Designing a helical minibinder against ribosomal protein bS16

The target is bS16, a protein of the small subunit of the bacterial ribosome. The site of interest spans a helix, several strands and the neighbouring loops.

Target sequence: MIKLRLRRMGRKGQPHYRIVAAEASWPRDGRFIEAVGYYNPRTEPATIQVNAERARYWLEHGAQPTETVRSILVKAGVLPGRQPEAANKPASSQKSSGPAASAAPSEAAAEQSL

Starting design, a minibinder of 65 residues: NHHEREMRRDAEITIETARETREVLTAIAARAGGMSPGEFRDNMDEVISLMNTTLEMAEELEAMQ

Here is the predicted structure of the unmutated complex.
């Protein structure tokens, strides 16, 4: 069974996480199939970088995210938040009308330079 | 006074990470009945790792004073 889970990176004082696809039976910090993201809780706001295409690929192929990874993917916009009464989704919760300022194309706006 | 500003920022980050960890733990508890024992263990191991990370962040703050 493939899981999307956190793999701890760095040593004491520098804890970072990689979001990885791995077999459930594999050691948590051992090998993995593919890294699909990065989570650094030491920044404000926490740094979340997810390759949405790869994360969705694994989810569509039955990979099960841990609850921690699921929370991260929701924050990254890869998954919707939990909506248990999906009887009538509030699909309008997405701000599709606001960003008239699309001067920042899909990439590297100077503001997000590391 | 950037030292004090950095310490306050780091404390806020630490608290926010702790809150996030607690939210995930709460979700695991709410869904535990639908998890296999292995799934539950994997989820708990991961949130405990994040709790340990939060503790390390707090210990660094204490060492910085």
């Amino acid at each position: 069974m493939i899981k999307l889970r956190l793999r701890r990176m760095g040593r004491k004082g520098q804890p970072h996480y990689r979001i990885v696809a791995a077999e459930a039976s594999w050691p948590r910090d051992g090998r993995f199939i593919e890294a699909v993201g990065y989570y650094n809780p030491r920044t404000e706001p926490a740094t979340i970088q997810v390759n949405a295409e790869r994360a969705r690929y694994w989810l569509e192929h039955g990979a099960q995210p841990t609850e921690t990874v699921r929370s991260i993917l929701v924050k990254a916009g890869v998954l919707p938040g939990r909506q248990p009464e999906a009887a009538n989704k509030p699909a309008s919760s997405q701000k599709s009308s606001g960003p008239a300022a699309s001067a920042a194309p899909s990439e590297a706006a100077a503001e997000q330079s590391l | 006074n950037h030292h004090e500003r950095e310490m306050r920022r780091d404390a806020e980050i630490t608290i926010e990470t702790a809150r996030e960890t607690r939210e995930v733990l709460t979700a695991i508890a709410a869904r535990a009945g639908g998890m296999s024992p292995g799934e539950f263990r994997d989820n708990m191991d991961e949130v405990i790792s994040l709790m340990n990370t939060t503790l390390e962040m707090a210990e660094e703050l204490e060492a910085m004073q």

On the target, the helix contributes E67, T68, S71, I72 and K75, the strands include K3, R5, L6, R8, Y17 and Y39, and the loops carry R28, T66 and the stretch from P41 to E44. The binder meets this surface with two helices. Every structure here is computed, and every verdict on binding is drawn from those models, with nothing measured. Each design is made from, and compared with, the best one so far, called the current lead.

1. What does E12R, in the binder's first helix, do to the starting design? The modelled interface improves greatly. Glutamate at this position has no consistent partner on the target, whereas arginine forms a salt bridge with target E44. The likely benefit is that a long, positive side chain now complements an acidic loop residue that the original glutamate could only repel. E12R is carried forward, and this design becomes the current lead.

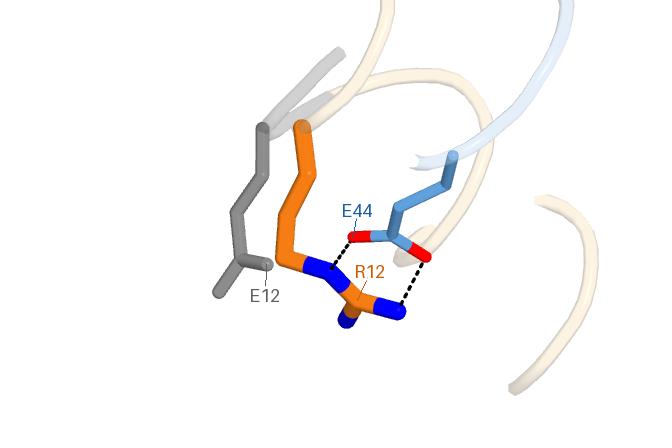
E12R beside target E44, with the old side chain in gray, the new one in orange and the target residue in blue. In every panel, a dashed line is a polar contact in that particular model; the text follows the consensus of the predictions, so the two can differ.

2. How does E16A fare, one turn further along the same helix? It ranks far lower than the current lead. Binder E16 makes no lasting contact with the target, yet the alanine variant cannot be placed on the target with confidence. The contacts do not explain this. The glutamate may support the binder's own helix or its charge balance, but that is conjecture.

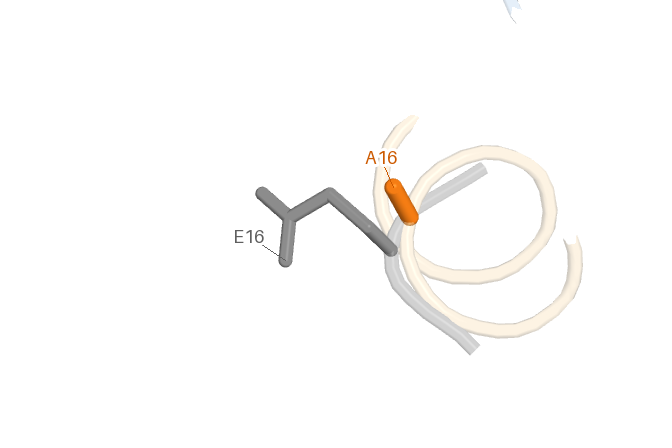
E16A laid onto the earlier design's pose, with no target residue near enough to be drawn.

3. What follows from D10L, also in the first helix? The design comes out far ahead in the prediction. The aspartate has no regular target contact, and the leucine only grazes target R42. Nearby, binder R9 gains a hydrogen bond to the backbone of target R42, while binder I13 loses contact with target T43. Leucine favors a helix more than aspartate does, so it may act mainly by steadying this part of the binder. The current lead now carries D10L+E12R.

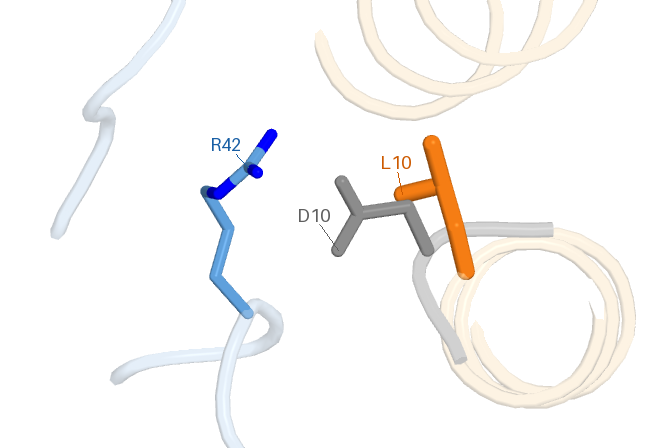
D10L shown with target R42.

4. What happens when R9D reverses a charge early in the first helix? The result is a much poorer predicted binder. The arginine hydrogen-bonds to the backbone of target R42, and with aspartate no reliable arrangement of the complex emerges. Aspartate brings a negative charge near target E44 and is poorly suited to a helix, either of which could matter more than the hydrogen bond itself.

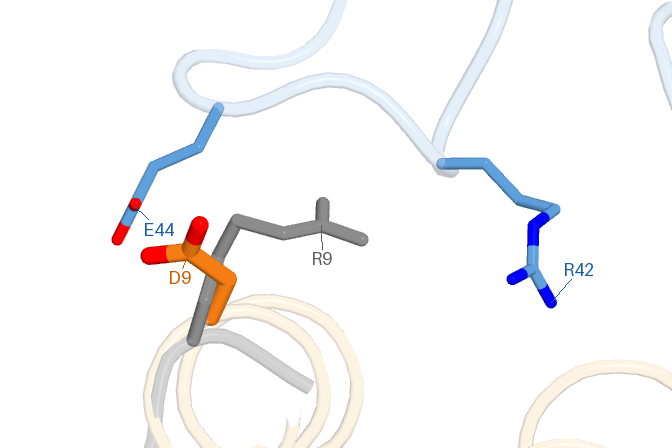
R9D overlaid on the earlier design's pose, near target R42 and E44.

5. Where does S49L, in the second helix, stand against the current lead? It ranks about the same. Serine hydrogen-bonds to target Y17 through both its backbone and its side chain. Leucine keeps the backbone bond and rests its side chain against the tyrosine, so nonpolar contact appears to compensate for the lost polar one. The current lead keeps its serine.

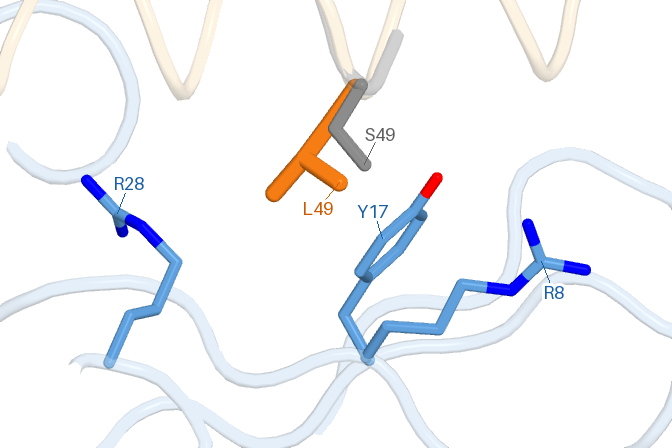
S49L among target R8, Y17 and R28.

6. Does I13M, in the first helix, alter the prediction? The standing is essentially unchanged. Isoleucine lies against target R42 and E44, and the longer, more flexible methionine also reaches target T43. Meanwhile, binder R9 loses its hydrogen bond to the backbone of target R42. These changes may offset each other, or both may be minor. The mutation is not kept.

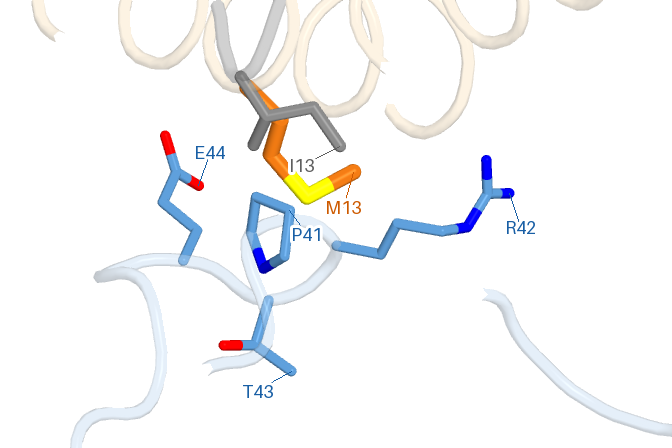
I13M beside target P41, R42, T43 and E44.

7. What is the effect of E60W, near the end of the second helix? The modelled interface deteriorates sharply. The glutamate forms a salt bridge with target R42, while the tryptophan variant has no dependable position on the target. Losing the charge pair, adding a bulky ring beside the target's loops, or both could account for this.

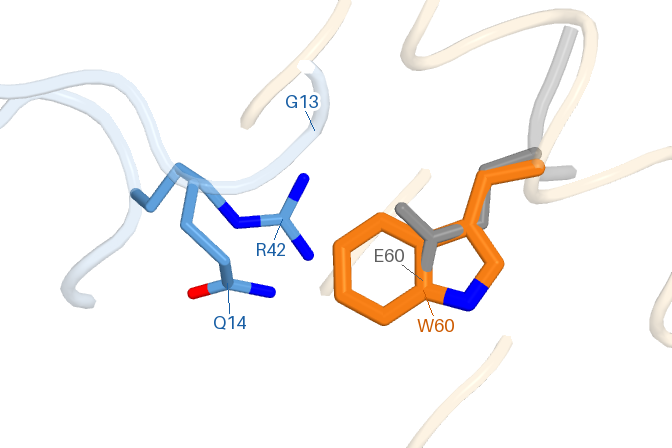
E60W superimposed on the earlier design's pose, with target G13, Q14 and R42.

8. How does the second helix respond to E46W? This design falls far behind in the prediction. Binder E46 nestles among target R5, L6, R28, T66 and T68. It hydrogen-bonds to the L6 backbone and to both threonines, and forms a salt bridge with that R28. With tryptophan, the placement of the binder becomes uncertain. A carboxylate can accept several hydrogen bonds in a small space, a role that a large indole ring probably cannot fill.

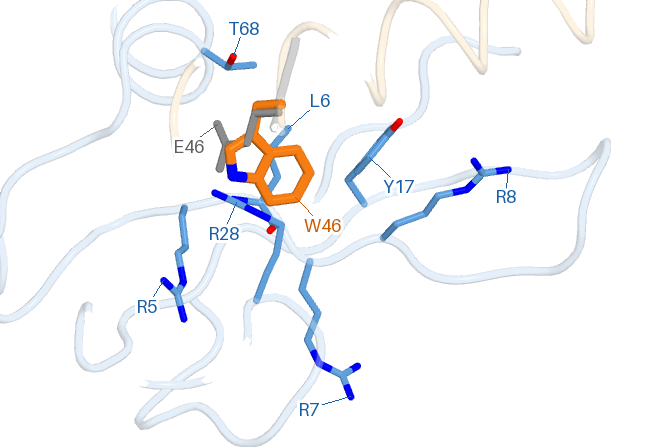
E46W laid onto the earlier design's pose, among target R5, L6, R7, R8, Y17, R28 and T68.

9. What about I13L, which exchanges one isomer for another in the first helix? It ranks far lower. Leucine retains the isoleucine's contacts with target R42 and E44 and adds target T43. Methionine touches the same residues without penalty, so the contacts do not account for the drop. The different branch point of leucine may fit this loop less comfortably.

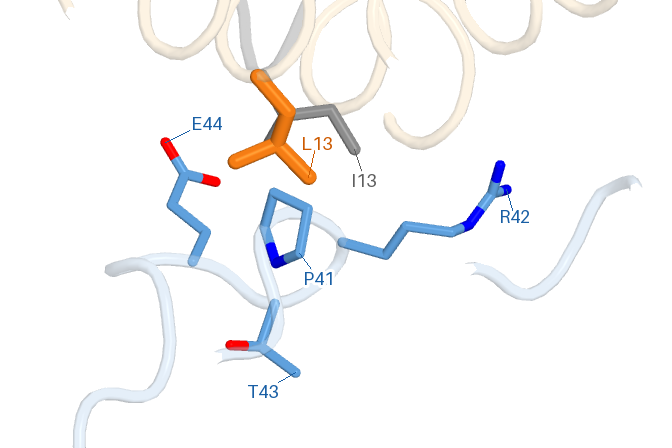
I13L next to target P41, R42, T43 and E44.

10. What comes of E56I, in the second helix? It gives a much poorer predicted binder. The glutamate pairs with R8 on a target strand, and the isoleucine variant yields no trustworthy model of the complex. A plausible reason is that a nonpolar side chain leaves this arginine without its salt bridge.

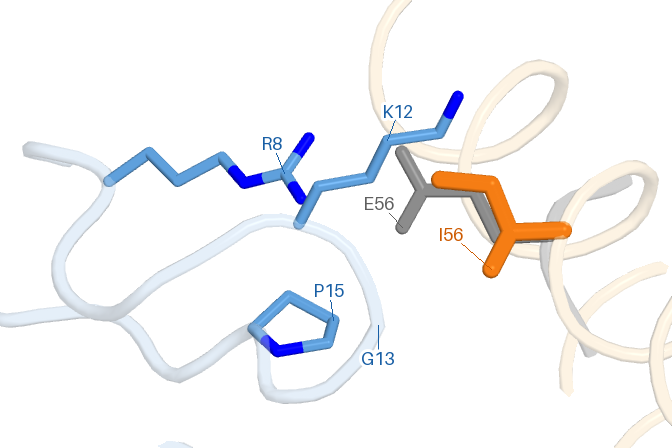
E56I overlaid on the earlier design's pose, with target R8, K12, G13 and P15.

11. And how does E56Y do at the same position? It too comes out far behind the current lead. The glutamate that bridges to target R8 is gone, and the binder's position is again unresolved. Tyrosine offers a hydroxyl and a ring that can stack with arginine, but here these seem to be no substitute for a negative charge.

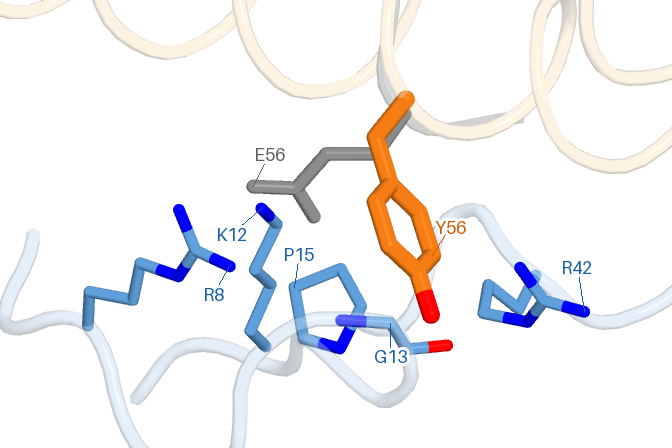
E56Y set on the earlier design's pose, with target R8, K12, G13, P15 and R42.

12. What does R9P do in the first helix? The modelled interface deteriorates greatly. The arginine's hydrogen bond to the backbone of target R42 gives way to a faint contact between proline and target E44, and binder I13 picks up target T43. Proline lacks the backbone amide hydrogen used in helical bonding, so a disturbed helix is a likelier cause than these small shifts in contact.

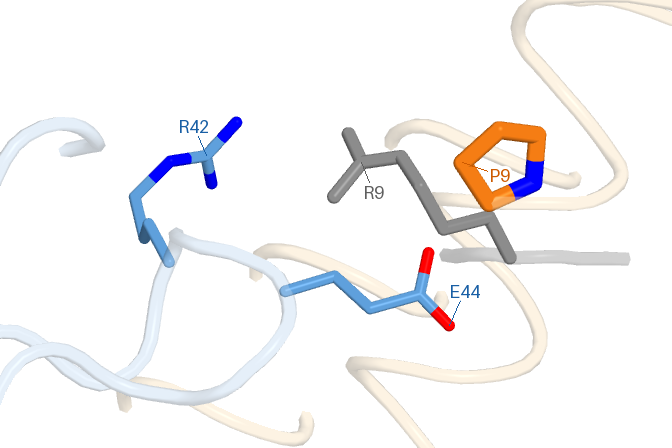
R9P shown with target R42 and E44.

13. How does I13V, a smaller side chain in the first helix, compare? It is about level with the current lead and is not adopted. Valine sits against target R42 and E44 just as isoleucine does, perhaps because both branch close to the backbone. Binder R9 loses its hydrogen bond to the backbone of target R42, which suggests, as I13M does, that this bond is dispensable.

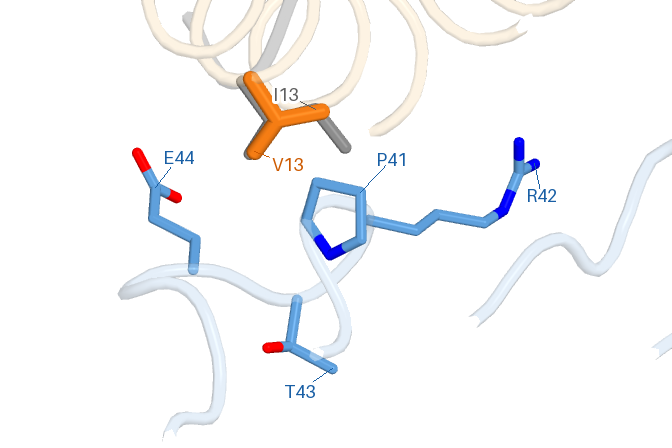
I13V alongside target P41, R42, T43 and E44.

14. Where does N43S, early in the second helix, leave the design? It ranks much lower. Asparagine touches target T66 and E67 and hydrogen-bonds to the E67 backbone. Serine preserves the interactions with E67 but no longer reaches T66, while binder M35 comes into contact with target E67. The shorter side chain may fill this spot less well, even with the hydrogen bond intact.

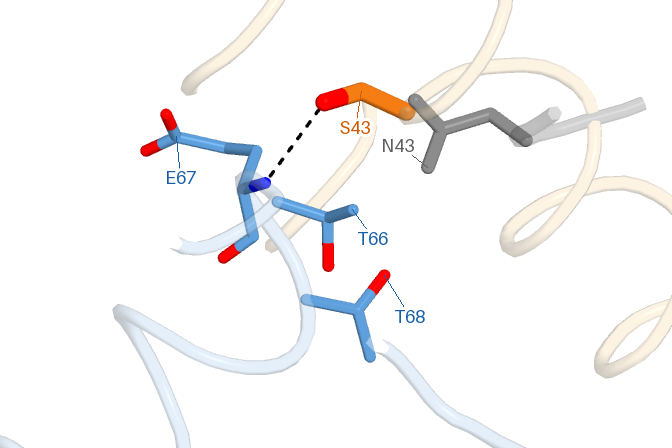
N43S beside target T66, E67 and T68.

15. What is the outcome of T17W, in the middle of the first helix? The design is a far poorer predicted binder. Threonine only brushes target P41, whereas tryptophan lies against target Y17, Y39 and P41. The added contact does not explain the decline. One possibility is that the large ring crowds a space between the proteins that suits a small residue.

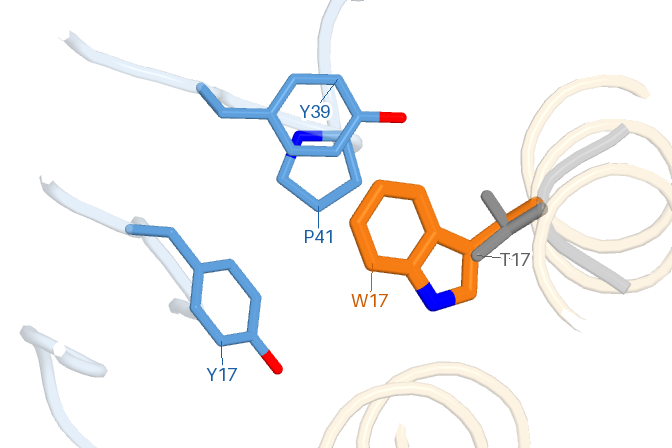
T17W with target Y17, Y39 and P41.

16. How does E56L turn out in the second helix? It lands far behind in the prediction. Leucine cannot reproduce the glutamate's salt bridge with target R8, and no convincing placement of the binder results. Because leucine is comfortable in helices, poor helix formation is an unlikely common cause at this position. What isoleucine, tyrosine and leucine share is greater hydrophobicity and the absence of a negative charge.

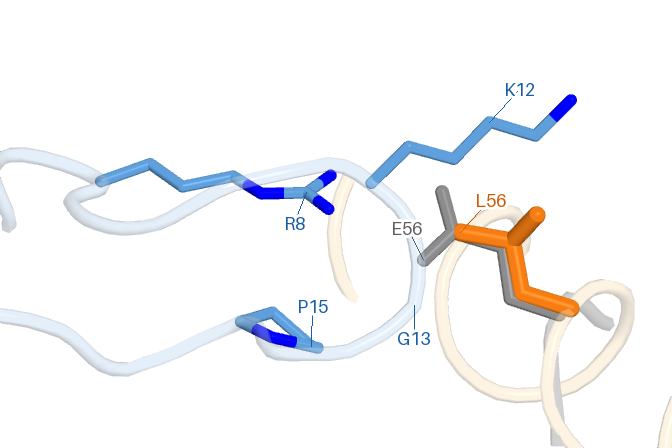
E56L superimposed on the earlier design's pose, near target R8, K12, G13 and P15.

17. What does D42Y bring to the early part of the second helix? The modelled interface deteriorates, clearly though not drastically. The aspartate forms salt bridges with target K3 and R28, and its backbone hydrogen-bonds to the latter. Tyrosine instead leans on target R5 and R28 and hydrogen-bonds to R5 and to the backbones of target A24 and W26. On this basic patch, the new neutral contacts appear to be worth less than the charge pairing they replace.

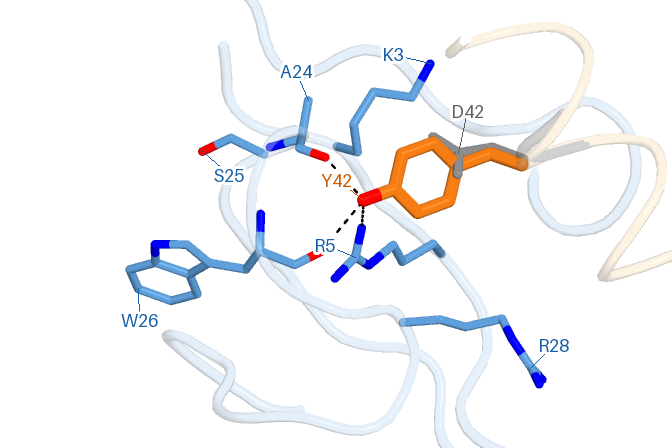
D42Y among target K3, R5, A24, S25, W26 and R28.

18. How does E20F, in the first helix, affect the ranking? The design ranks higher. The glutamate makes a salt bridge with target K75, while phenylalanine settles against target Y39, T68, S71, I72 and K75. Binder E23 also gains a hydrogen bond to target S71. In the second helix, binder D42 loses its salt bridge to target R28, and binder E46 and T53 lose contact with target R5 and P15, respectively. Covering the partly nonpolar surface where the target's helix meets a strand probably outweighs those losses. The current lead becomes D10L+E12R+E20F.

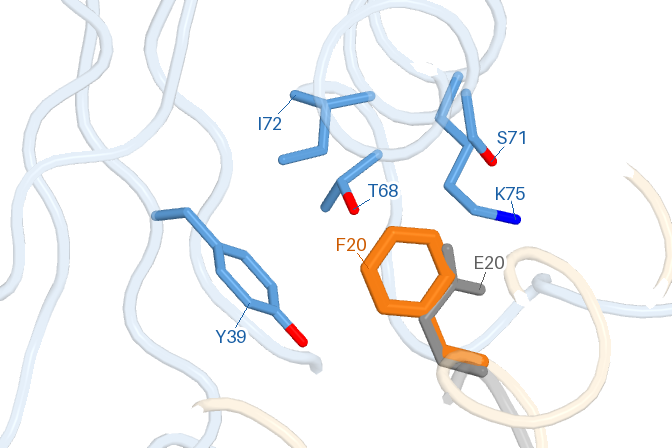
E20F with target Y39, T68, S71, I72 and K75.

19. What does R9Q do in the first helix of this current lead? The prediction is about the same, and the arginine stays. Glutamine gives up the hydrogen bond to the backbone of target R42 and only skims target E44, while binder T53 regains contact with target P15. Although the background now includes E20F, this suggests that aspartate and proline suffer from their own chemistry more than from the absence of arginine.

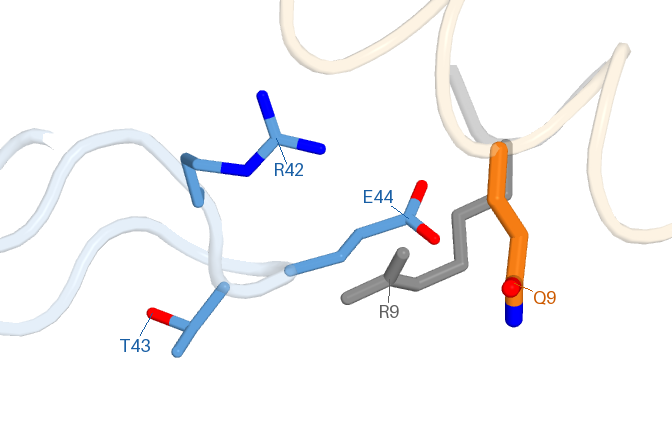
R9Q near target R42, T43 and E44.

The best design overall is D10L+E12R+E20F. It ranks far higher than the starting design, and its interface is predicted with confidence.

Final sequence: NHHEREMRRLARITIETARFTREVLTAIAARAGGMSPGEFRDNMDEVISLMNTTLEMAEELEAMQ

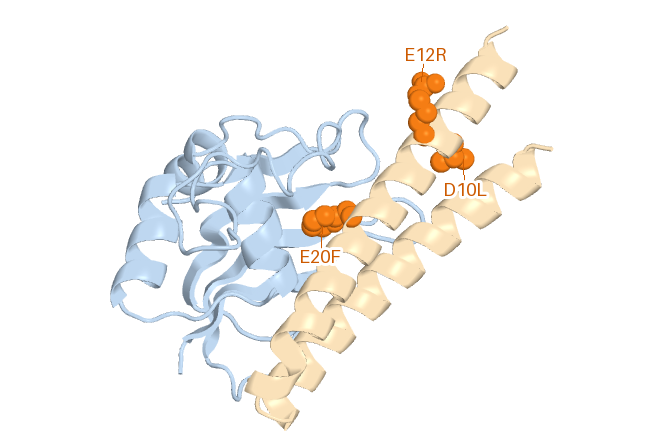
The whole final complex, with the target in pale blue, the binder in pale orange and the side chains of D10L+E12R+E20F as orange spheres.

What, then, does this target want from a binder? Along the binder's second helix, the predictions favor acidic side chains: D42 facing target K3, E56 facing target R8, E60 facing target R42, and E46 hydrogen-bonding to target T66, T68 and the L6 backbone. Every aromatic or aliphatic replacement tried at these positions ranks lower. Asparagine is preferred to serine at binder position 43, beside target E67, while position 49 accepts either serine or leucine against target Y17.

Along the first helix, the predictions favor arginine at position 12 to pair with target E44, leucine at position 10 on the edge of the interface, and phenylalanine at position 20 to cover the patch around target Y39 and I72. In the final model, binder E23 supplies the salt bridge to target K75, so that lysine still has an acidic partner. Binder position 13 takes isoleucine, valine or methionine, and position 9 takes arginine or glutamine.

The predictions argue against aspartate or proline at binder position 9, leucine at 13, tryptophan at 17, and alanine at 16, even though the glutamate there has no lasting target contact. Touching more of the target does not by itself make a better predicted binder. The models favor an aromatic ring where the target offers nonpolar surface, and matching charges or hydrogen bonds where it is polar.